# Edits to a minibinder against a Nocardioides enzyme

The target was a maleylpyruvate isomerase family mycothiol-dependent enzyme from Nocardioides.

Target sequence: MTTMPDPRTFPAEPAPRDPLAEATARLIRTVDAMGEDDWRAPSLLPGWSRAHVVAHLTLNAEALTGVLDAAGRDEPAAMYVSPERRDADIDQLAAAGTTELRDRFLASTTTYADAVAGHPEEGWRGTFDRTPGLLPRPLADVPAMRLREVEIHHVDLGLGATPADWPRPFATALVETLTARAPGGRPLRLVATDADLTWDTEPDAPTTPAAATTVRGSIADLAWWLTGRPPLAGTEGPTTDDGDLPRIEEL

Starting binder sequence: MSNLSPDEKFEMLKEFFGEKGSEFIKRLFNKKVSEELRERIKKIKTEEELEKYIKDLLNDEKF

A model of the two together, with the target as the first chain:
């Protein structure tokens, strides 16, 4: 058995025993504290209320559970019928009563966790689609995908969570995974200011950095920038050694 | 134009997505992923269909 070329392996350093369970528990505490006005208020995502963020997280868990269940039956596995249906379903669920949405969200986290725990070891070698017939994706990516959804969208709720709250192993893995999203054609060297870590966006480029722009920040700031989101209010994000910080397409 | 072989279509996709970033390229290192993608590409008969497929993949690449 060989490890698949998953974009990321979990770090060997101490990580939470169950990173998703811990991240989900933190998110649930935030959601449980939301009053009626909080649910309807804007999130940090343009055009999305906090109810939209929670609706997306709910439908994402349900879609990934369905993918694992279908793959476990050796059936074609896809998350969503289409991007348009995904967007419509989010809008519909976000408009539901807040008790209904909260209850469905909570159930979805449990159902997803159970699906992962019960998925047979040999089944992780399969593939799935986000949209049927488009890009096939490794099933082994699903647990990391869900963890990213939970941690990133927790910040998007705009209720005090920040990338600085992320466990370091998660933030480090996120930088490693998202480095591929930097714009092509100009090499970047990412330098963590809070750990002895660097990343190159074009690692096969010459070792001299003469043509590369250096981007410096905490691991958390680099990871947040790589998601394509603007810096959180009151922060500036990573800095560069020449010119403006490159823009990343928003996730 | 419309007579691209499956291998030529696959190379066009790699070049196009390489310019957009390397996340797509990393997925192609997974053998099962690349085998399935090549099979899907075989079904594309025209350049217009290939261009639409590429556009659909760009919208699908949000993860």
């Amino acid at each position: 058995m060989t490890t698949m070329p998953d974009p990321r392996t979990f770090p060997a350093e101490p990580a939470p025993r169950d990173p998703l369970a811990e991240a989900t528990a933190r998110l649930i505490r935030t959601v449980d504290a939301m009053g009626e006005d909080d649910w309807r208020a804007p999130s940090l995502l343009p055009g999305w209320s906090r109810a939209h963020v929670v609706a997306h997280l709910t439908l994402n868990a349900e879609a990934l559970t369905g993918v694992l269940d279908a793959a476990g039956r050796d059936e074609p596995a896809a998350m969503y019928v289409s991007p348009e249906r995904r967007d419509a379903d989010i809008d519909q669920l976000a408009a539901a009563g807040t008790t209904e949405l909260r209850d469905r969200f909570l159930a979805s986290t449990t159902t997803y966790a159970d699906a992962v725990a019960g998925h047979p070891e040999e089944g992780w070698r399969g593939t799935f689609d986000r949209t049927p017939g488009l890009l096939p994706r490794p099933l082994a990516d699903v647990p990391a995908m869900r963890l990213r959804e939970v941690e990133i969208h927790h910040v998007d709720l705009g209720l005090g969570a920040t990338p600085a709250d992320w466990p370091r192993p998660f933030a480090t893995a996120l930088v490693e995974t998202l480095t591929a999203r930097a714009p092509g054609g100009r090499p970047l060297r990412l330098v963590a200011t809070d750990a002895d870590l660097t990343w190159d966006t074009e690692p096969d480029a010459p070792t001299t950095p003469a043509a590369a722009t250096t981007v410096r920040g905490s691991i958390a700031d680099l990871a947040w920038w790589l998601t394509g989101r603007p810096p959180l209010a009151g922060t500036e994000g990573p800095t560069t050694d020449d010119g403006d910080l490159p823009r990343i397409e928003e996730l | 134009m419309s007579n691209l072989s499956p291998d030529e279509k696959f190379e066009m996709l790699k070049e196009f997505f390489g310019e957009k970033g390397s996340e797509f390229i990393k997925r192609l290192f997974n053998k099962k992923v690349s085998e399935e993608l090549r099979e899907r590409i075989k079904k594309i008969k025209t350049e217009e269909e290939l261009e639409k497929y590429i556009k659909d993949l760009l919208n699908d690449e949000k993860f």

All structures and binding outcomes were predicted by computation, not measured.

## 1. Mutant N30R+K43P

Relative to the starting design, the first incumbent, N30R+K43P sharply reduced predicted binding. Binder Asn30 had rested against target Pro138, while Lys43 had no consistent partner. The mutant could not be placed reliably, perhaps because proline disrupted helix 3.

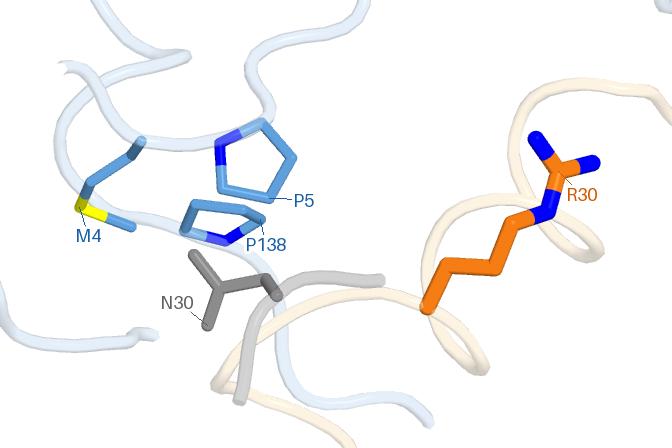
N30R near target Pro138, overlaid on the earlier pose, with the old side chain gray, the new one orange and target residues blue. Each close-up shows one of several predicted models, with close polar atoms joined by dashes; the text counts only contacts that most of the models share.

## 2. Mutant S22V+E36Y+R40I

S22V+E36Y+R40I was predicted to be a far worse binder. No dependable complex emerged. Binder Ser22 had hydrogen-bonded to target Ala180 through its backbone, and Glu36 to target Thr127. Binder Arg40 had formed a salt bridge with target Asp129, which isoleucine could not reproduce.

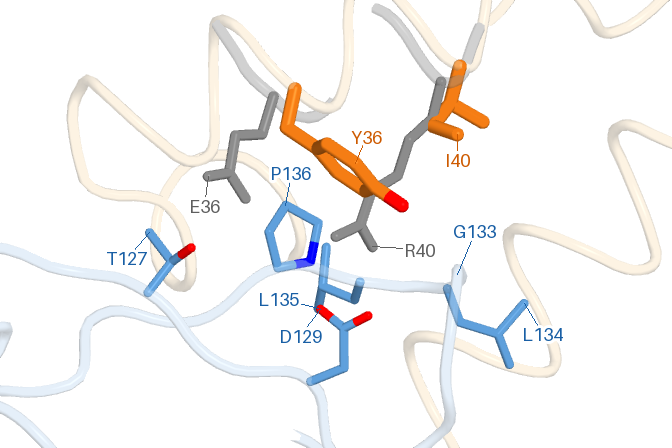
R40I and E36Y near target Thr127, Asp129 and Pro136, overlaid on the earlier pose.

## 3. Mutant K26W+L57Y

Computed binding after K26W+L57Y was much weaker, and the pose was uncertain. Binder Lys26 had only grazed the target, but Leu57 in helix 4 had lain against target Leu134 and Leu135. Tyrosine may have been too large there.

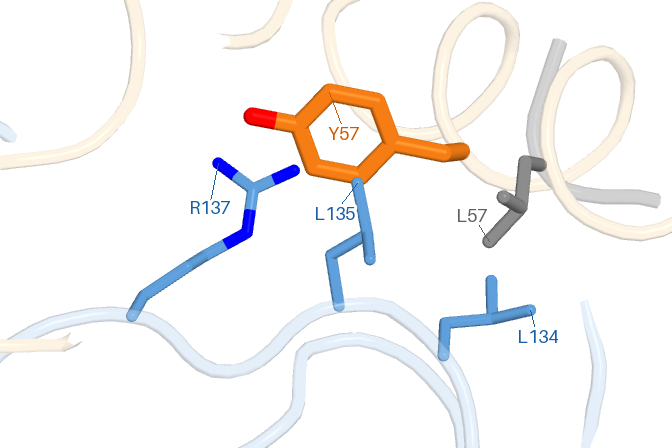
L57Y beside target Leu134, Leu135 and Arg137.

## 4. Mutant E23G+L57I+E61D

The E23G+L57I+E61D mutant was predicted to bind more strongly and became the incumbent. Binder Gly23 formed a backbone hydrogen bond with target Ala180, which glutamate had only brushed. Ile57 kept contact with target Leu135, and Asp61 gained a salt bridge to target Arg137. Smaller residues at 23 and 61 plausibly allowed a closer fit.

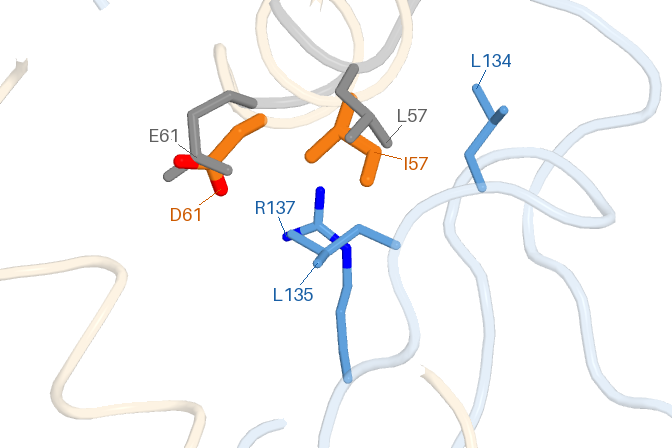
E61D and L57I beside target Leu134, Leu135 and Arg137.

## 5. Mutant N30R+E36V+I41V

With N30R+E36V+I41V, the complex was expected to form about as readily as before, so the incumbent stayed. Binder Arg30 added a salt bridge to target Asp141, Val36 touched target Thr127 as well as Pro136, and position 41 remained outside the interface. Binder Arg40 lost contact with Pro136, possibly offsetting the gains.

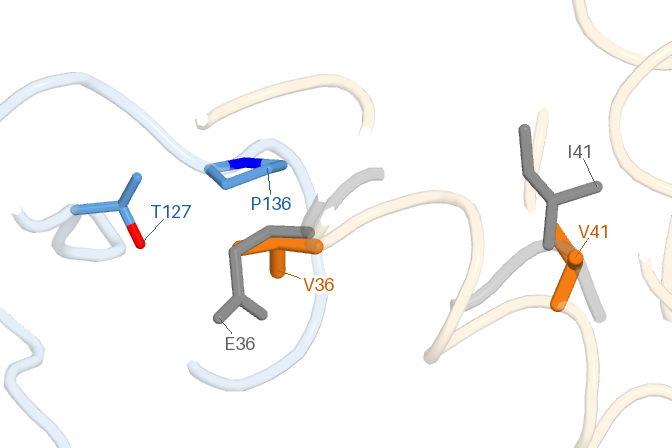
E36V and I41V with target Thr127 and Pro136.

## 6. Mutant D56M+D60Y+D61W

With D56M+D60Y+D61W, predicted binding deteriorated severely. No reliable pose remained. Binder Asp56 had touched target Leu134, Asp60 had paired with target Arg130 and Arg137, and Asp61 with Arg137. Bulky, neutral replacements probably suited this positively charged patch poorly.

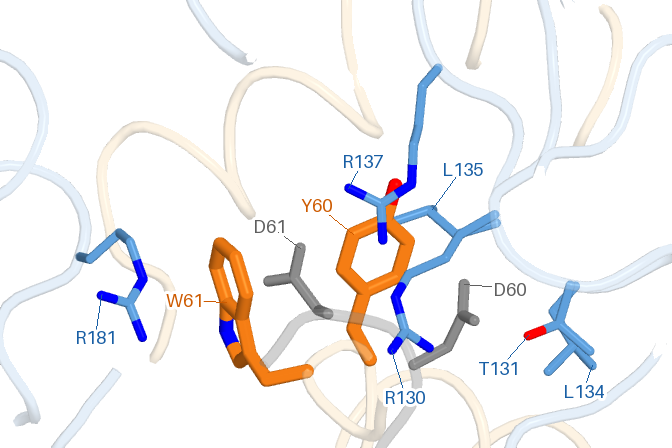
D60Y and D61W near target Arg130, Thr131 and Arg137, overlaid on the earlier pose.

## 7. Mutant R27H+L37P+D61T

R27H+L37P+D61T gave a much poorer predicted binder. The binder moved, its His27 meeting target Arg181 and its Thr61 lacking the salt bridge to target Arg137. Binder Pro37 still touched target Pro136 but may have distorted helix 3, where Val33 lost contacts.

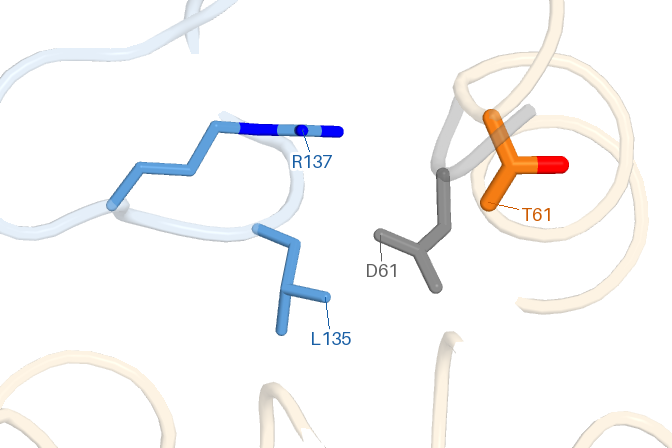
D61T near target Leu135 and Arg137.

## 8. Mutant R27K+V33I+E36Y

Modelled binding after R27K+V33I+E36Y was weaker. Binder Val33 had spanned target Pro136, Arg137 and Pro138, whereas isoleucine reached only Pro138. Position 27 stayed marginal. Binder Tyr36 touched target Thr127 and Pro136, but Leu37 lost Pro136, suggesting that added bulk displaced helix 3.

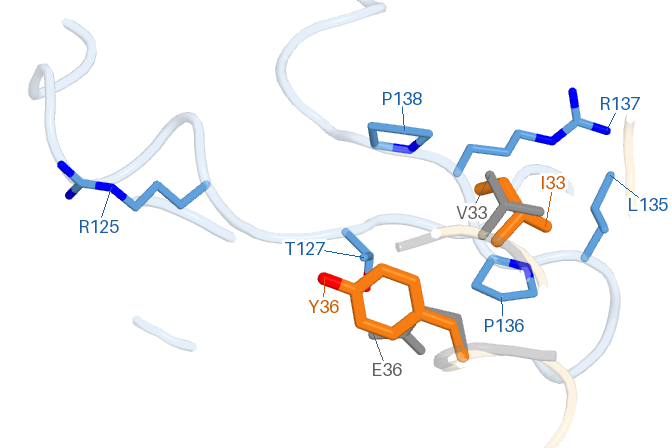
V33I and E36Y near target Thr127 and Pro136 to Pro138, with the old binder overlaid on the new pose.

## 9. Mutant G23W+N30R+D61E

The G23W+N30R+D61E mutant was predicted to bind less strongly than the incumbent. Binder Trp23 lay against target Ala180 and Arg181 but lacked glycine's backbone hydrogen bond. Glu61 kept the bridge to target Arg137 while losing Leu135. These losses may have outweighed binder Arg30's new bridge to target Asp141.

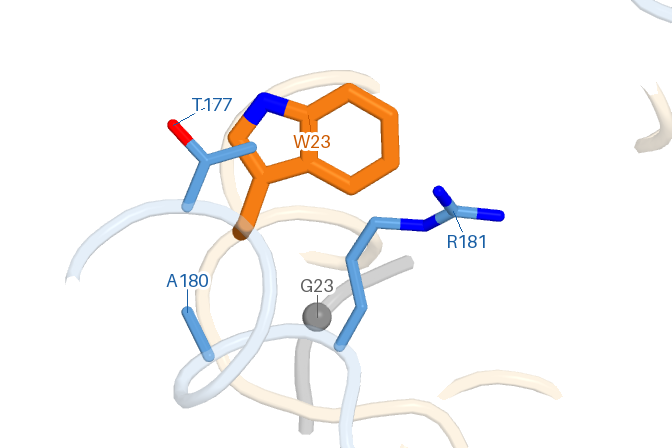
G23W beside target Thr177, Ala180 and Arg181.

## 10. Mutant S22R+F63Q

With S22R+F63Q, the complex was expected to form more readily, and this mutant became the incumbent. Both binder positions had been peripheral. Arg22 now lay along target Ala180 and Pro203 and hydrogen-bonded to the Thr201 backbone. The binder's terminal Gln63 made a backbone hydrogen bond to target Arg86 and touched Glu149 and Leu251. Either edit could have helped by extending the interface.

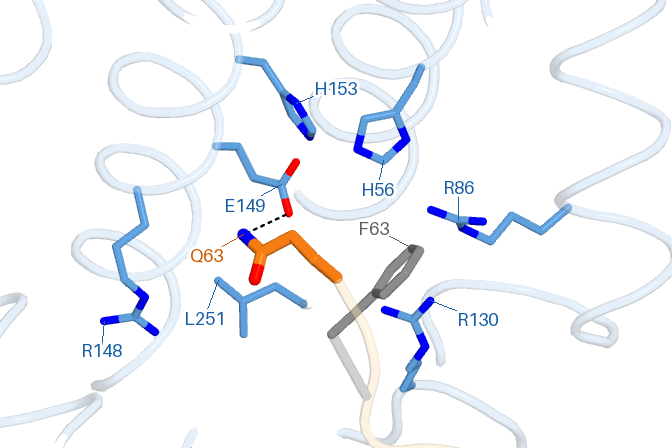
F63Q among target Arg86, Glu149 and Leu251.

## 11. Mutant K26E+E36V

K26E+E36V improved predicted binding, and both edits were carried forward. Binder position 26 had no consistent partner before or after, and Val36 touched target Pro136 as glutamate had. Valine may suit that nonpolar ring better, but some contacts elsewhere disappeared, leaving the gain unexplained.

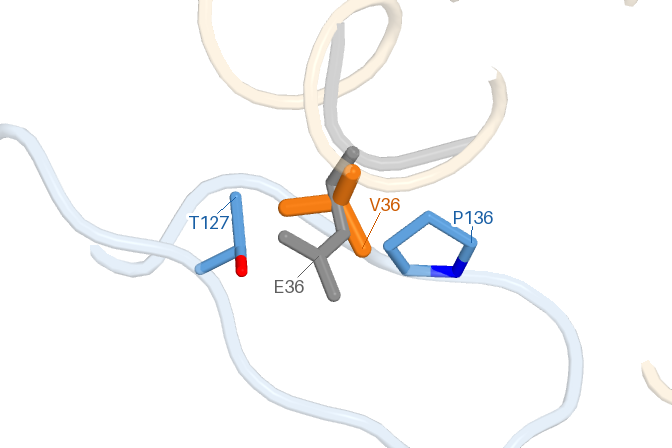
E36V beside target Thr127 and Pro136.

## 12. Mutant K20Y+G21S+R40K

K20Y+G21S+R40K was computed to be a far worse binder. Previously unengaged, binder positions 20 and 21 now brushed target Pro183 and touched Arg181, respectively. Binder Lys40 kept the bridge to target Asp129 but lost arginine's hydrogen bond to the Leu134 backbone. Lysine, with fewer hydrogen-bond donors, may have struggled to serve both partners.

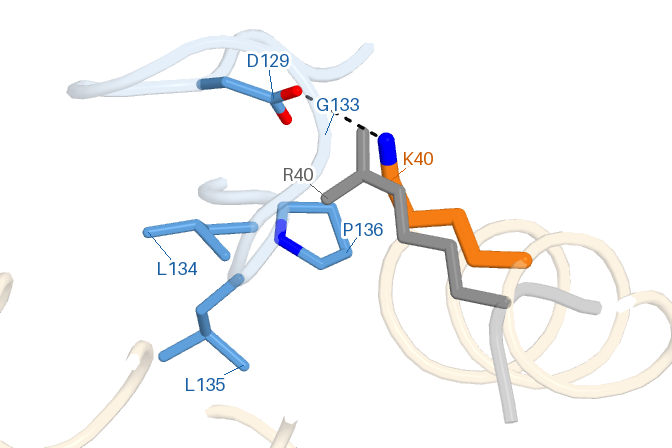
R40K near target Asp129, Gly133 and Leu134.

## 13. Mutant K20Y+N30R

Predicted binding after K20Y+N30R was much weaker. Binder Tyr20, like lysine, found no lasting partner, while Arg30 lay closer against target Pro138 than asparagine had and bridged to Asp141. The contacts did not explain the decline.

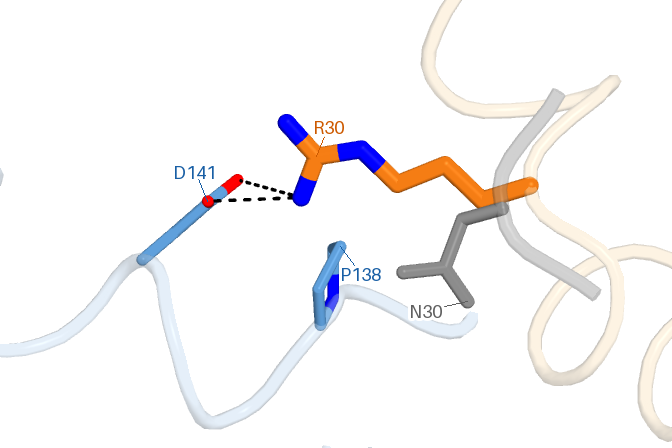
N30R beside target Pro138 and Asp141.

## 14. Mutant R27M+R40K

The R27M+R40K mutant was predicted to bind less strongly than the incumbent. Binder Met27 removed a positive charge near target Arg137 and added contact with Pro138. However, binder Lys40 again kept target Asp129 without the Leu134 hydrogen bond, and binder Asp60 lost its bridge to Arg137. The polar losses may have dominated.

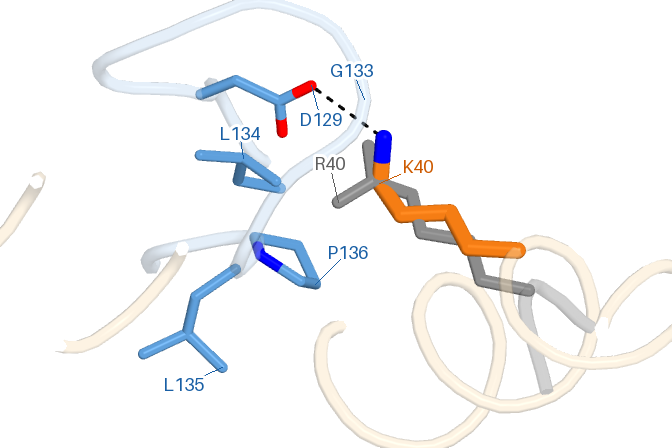
R40K beside target Asp129, Leu134 and Pro136.

## 15. Mutant N30Y+V33Y+R40K

With N30Y+V33Y+R40K, the complex was expected to form far less readily. The binder repositioned: Tyr30 had no consistent partner, Tyr33 met target Leu135 instead of Pro136 to Pro138, and Lys40 lost target Asp129. Binder Arg22 also left its site. Tyrosine may not have fitted valine's place.

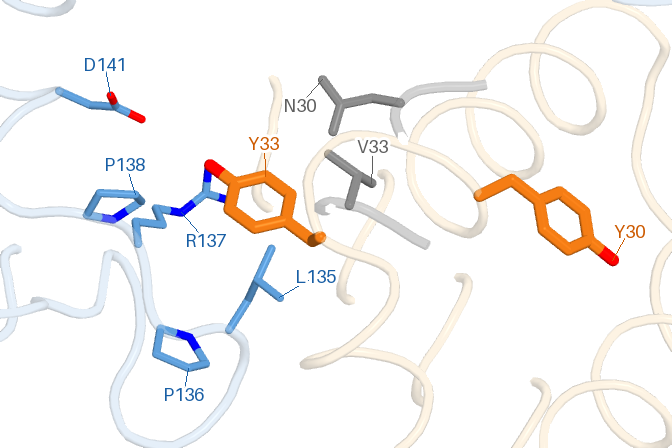
V33Y and N30Y near target Leu135 to Pro138, with the old binder overlaid on the new pose.

## 16. Mutant N30R+R40K

Relative to the incumbent, N30R+R40K greatly reduced predicted binding. The binder again moved, dislodging its Arg22 and leaving Arg30 unengaged. Lys40 hydrogen-bonded to the backbone of target Gly133 but lost Asp129, consistent with arginine having helped to anchor helix 3.

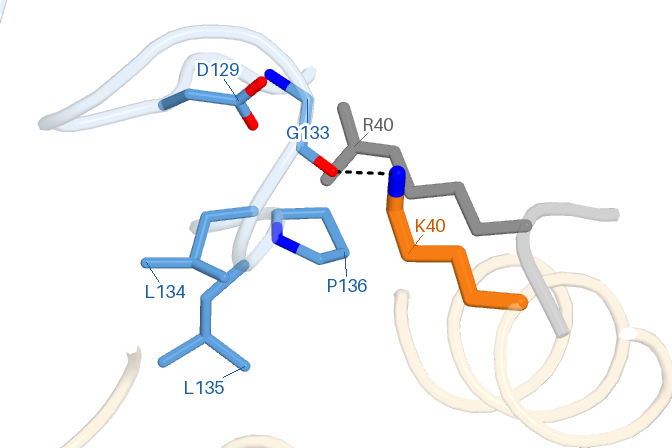
R40K near target Asp129, Gly133 and Pro136.

## 17. Mutant V36N+L37F+K62W

V36N+L37F+K62W yielded a far worse predicted binder. No trustworthy pose was found. Binder Val36 and Leu37 had flanked target Pro136, and Lys62 had paired with target Glu249. Added polarity or bulk beside the proline, or the lost charge, could have been responsible.

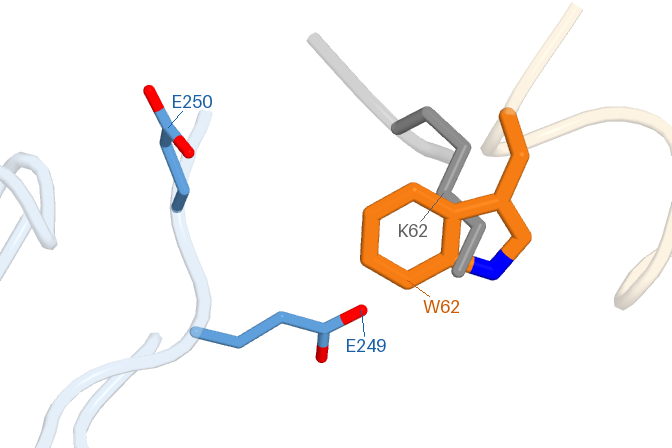
K62W near target Glu249 and Glu250, overlaid on the earlier pose.

## Final design and target preferences

The best design was mutant 11, carrying S22R+E23G+K26E+E36V+L57I+E61D+F63Q. It was predicted to bind far better than the starting design, with a confidently modelled interface.

Final binder sequence: MSNLSPDEKFEMLKEFFGEKGRGFIERLFNKKVSEVLRERIKKIKTEEELEKYIKDILNDDKQ

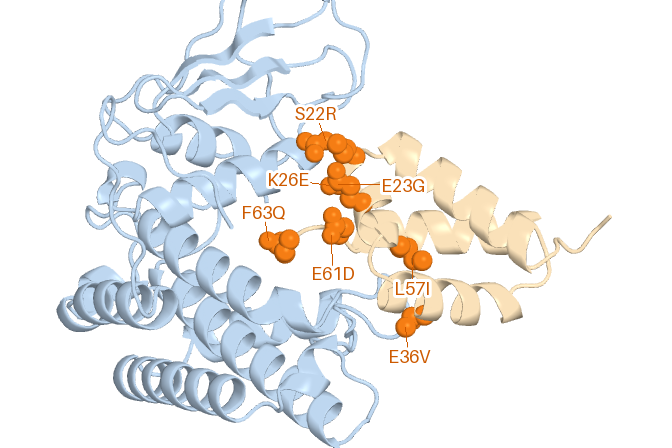
The final complex, with the target pale blue, the binder pale orange and side chains that differ from the start as orange spheres.

No edit was tested alone, so individual preferences remained inferences. The predictions favored a binder that surrounded the target loop from Asp129 to Pro138. Aliphatic binder residues Val33, Val36 and Leu37 covered target Pro136, while Phe17, Tyr53 and Ile57 covered the target's Leu134–Leu135 pair. Binder Arg40 engaged both target Asp129 and the Leu134 backbone, and binder Asp60 and Asp61 complemented target Arg137.

At the edges, the predictions favored binder Gly23 against target Ala180, Arg22 reaching target Pro203 and the Asp200 backbone, and Lys62 opposite target Glu249. Gln63's contacts did not persist in the final model.

They disfavored mutants that replaced binder Arg40, even with lysine, removed the acids at 60 or 61, put proline in helix 3, or introduced aromatic residues at 23, 33, 36, 37 or 57. Arginine at binder position 30 never accompanied a predicted gain, even when it formed an extra salt bridge.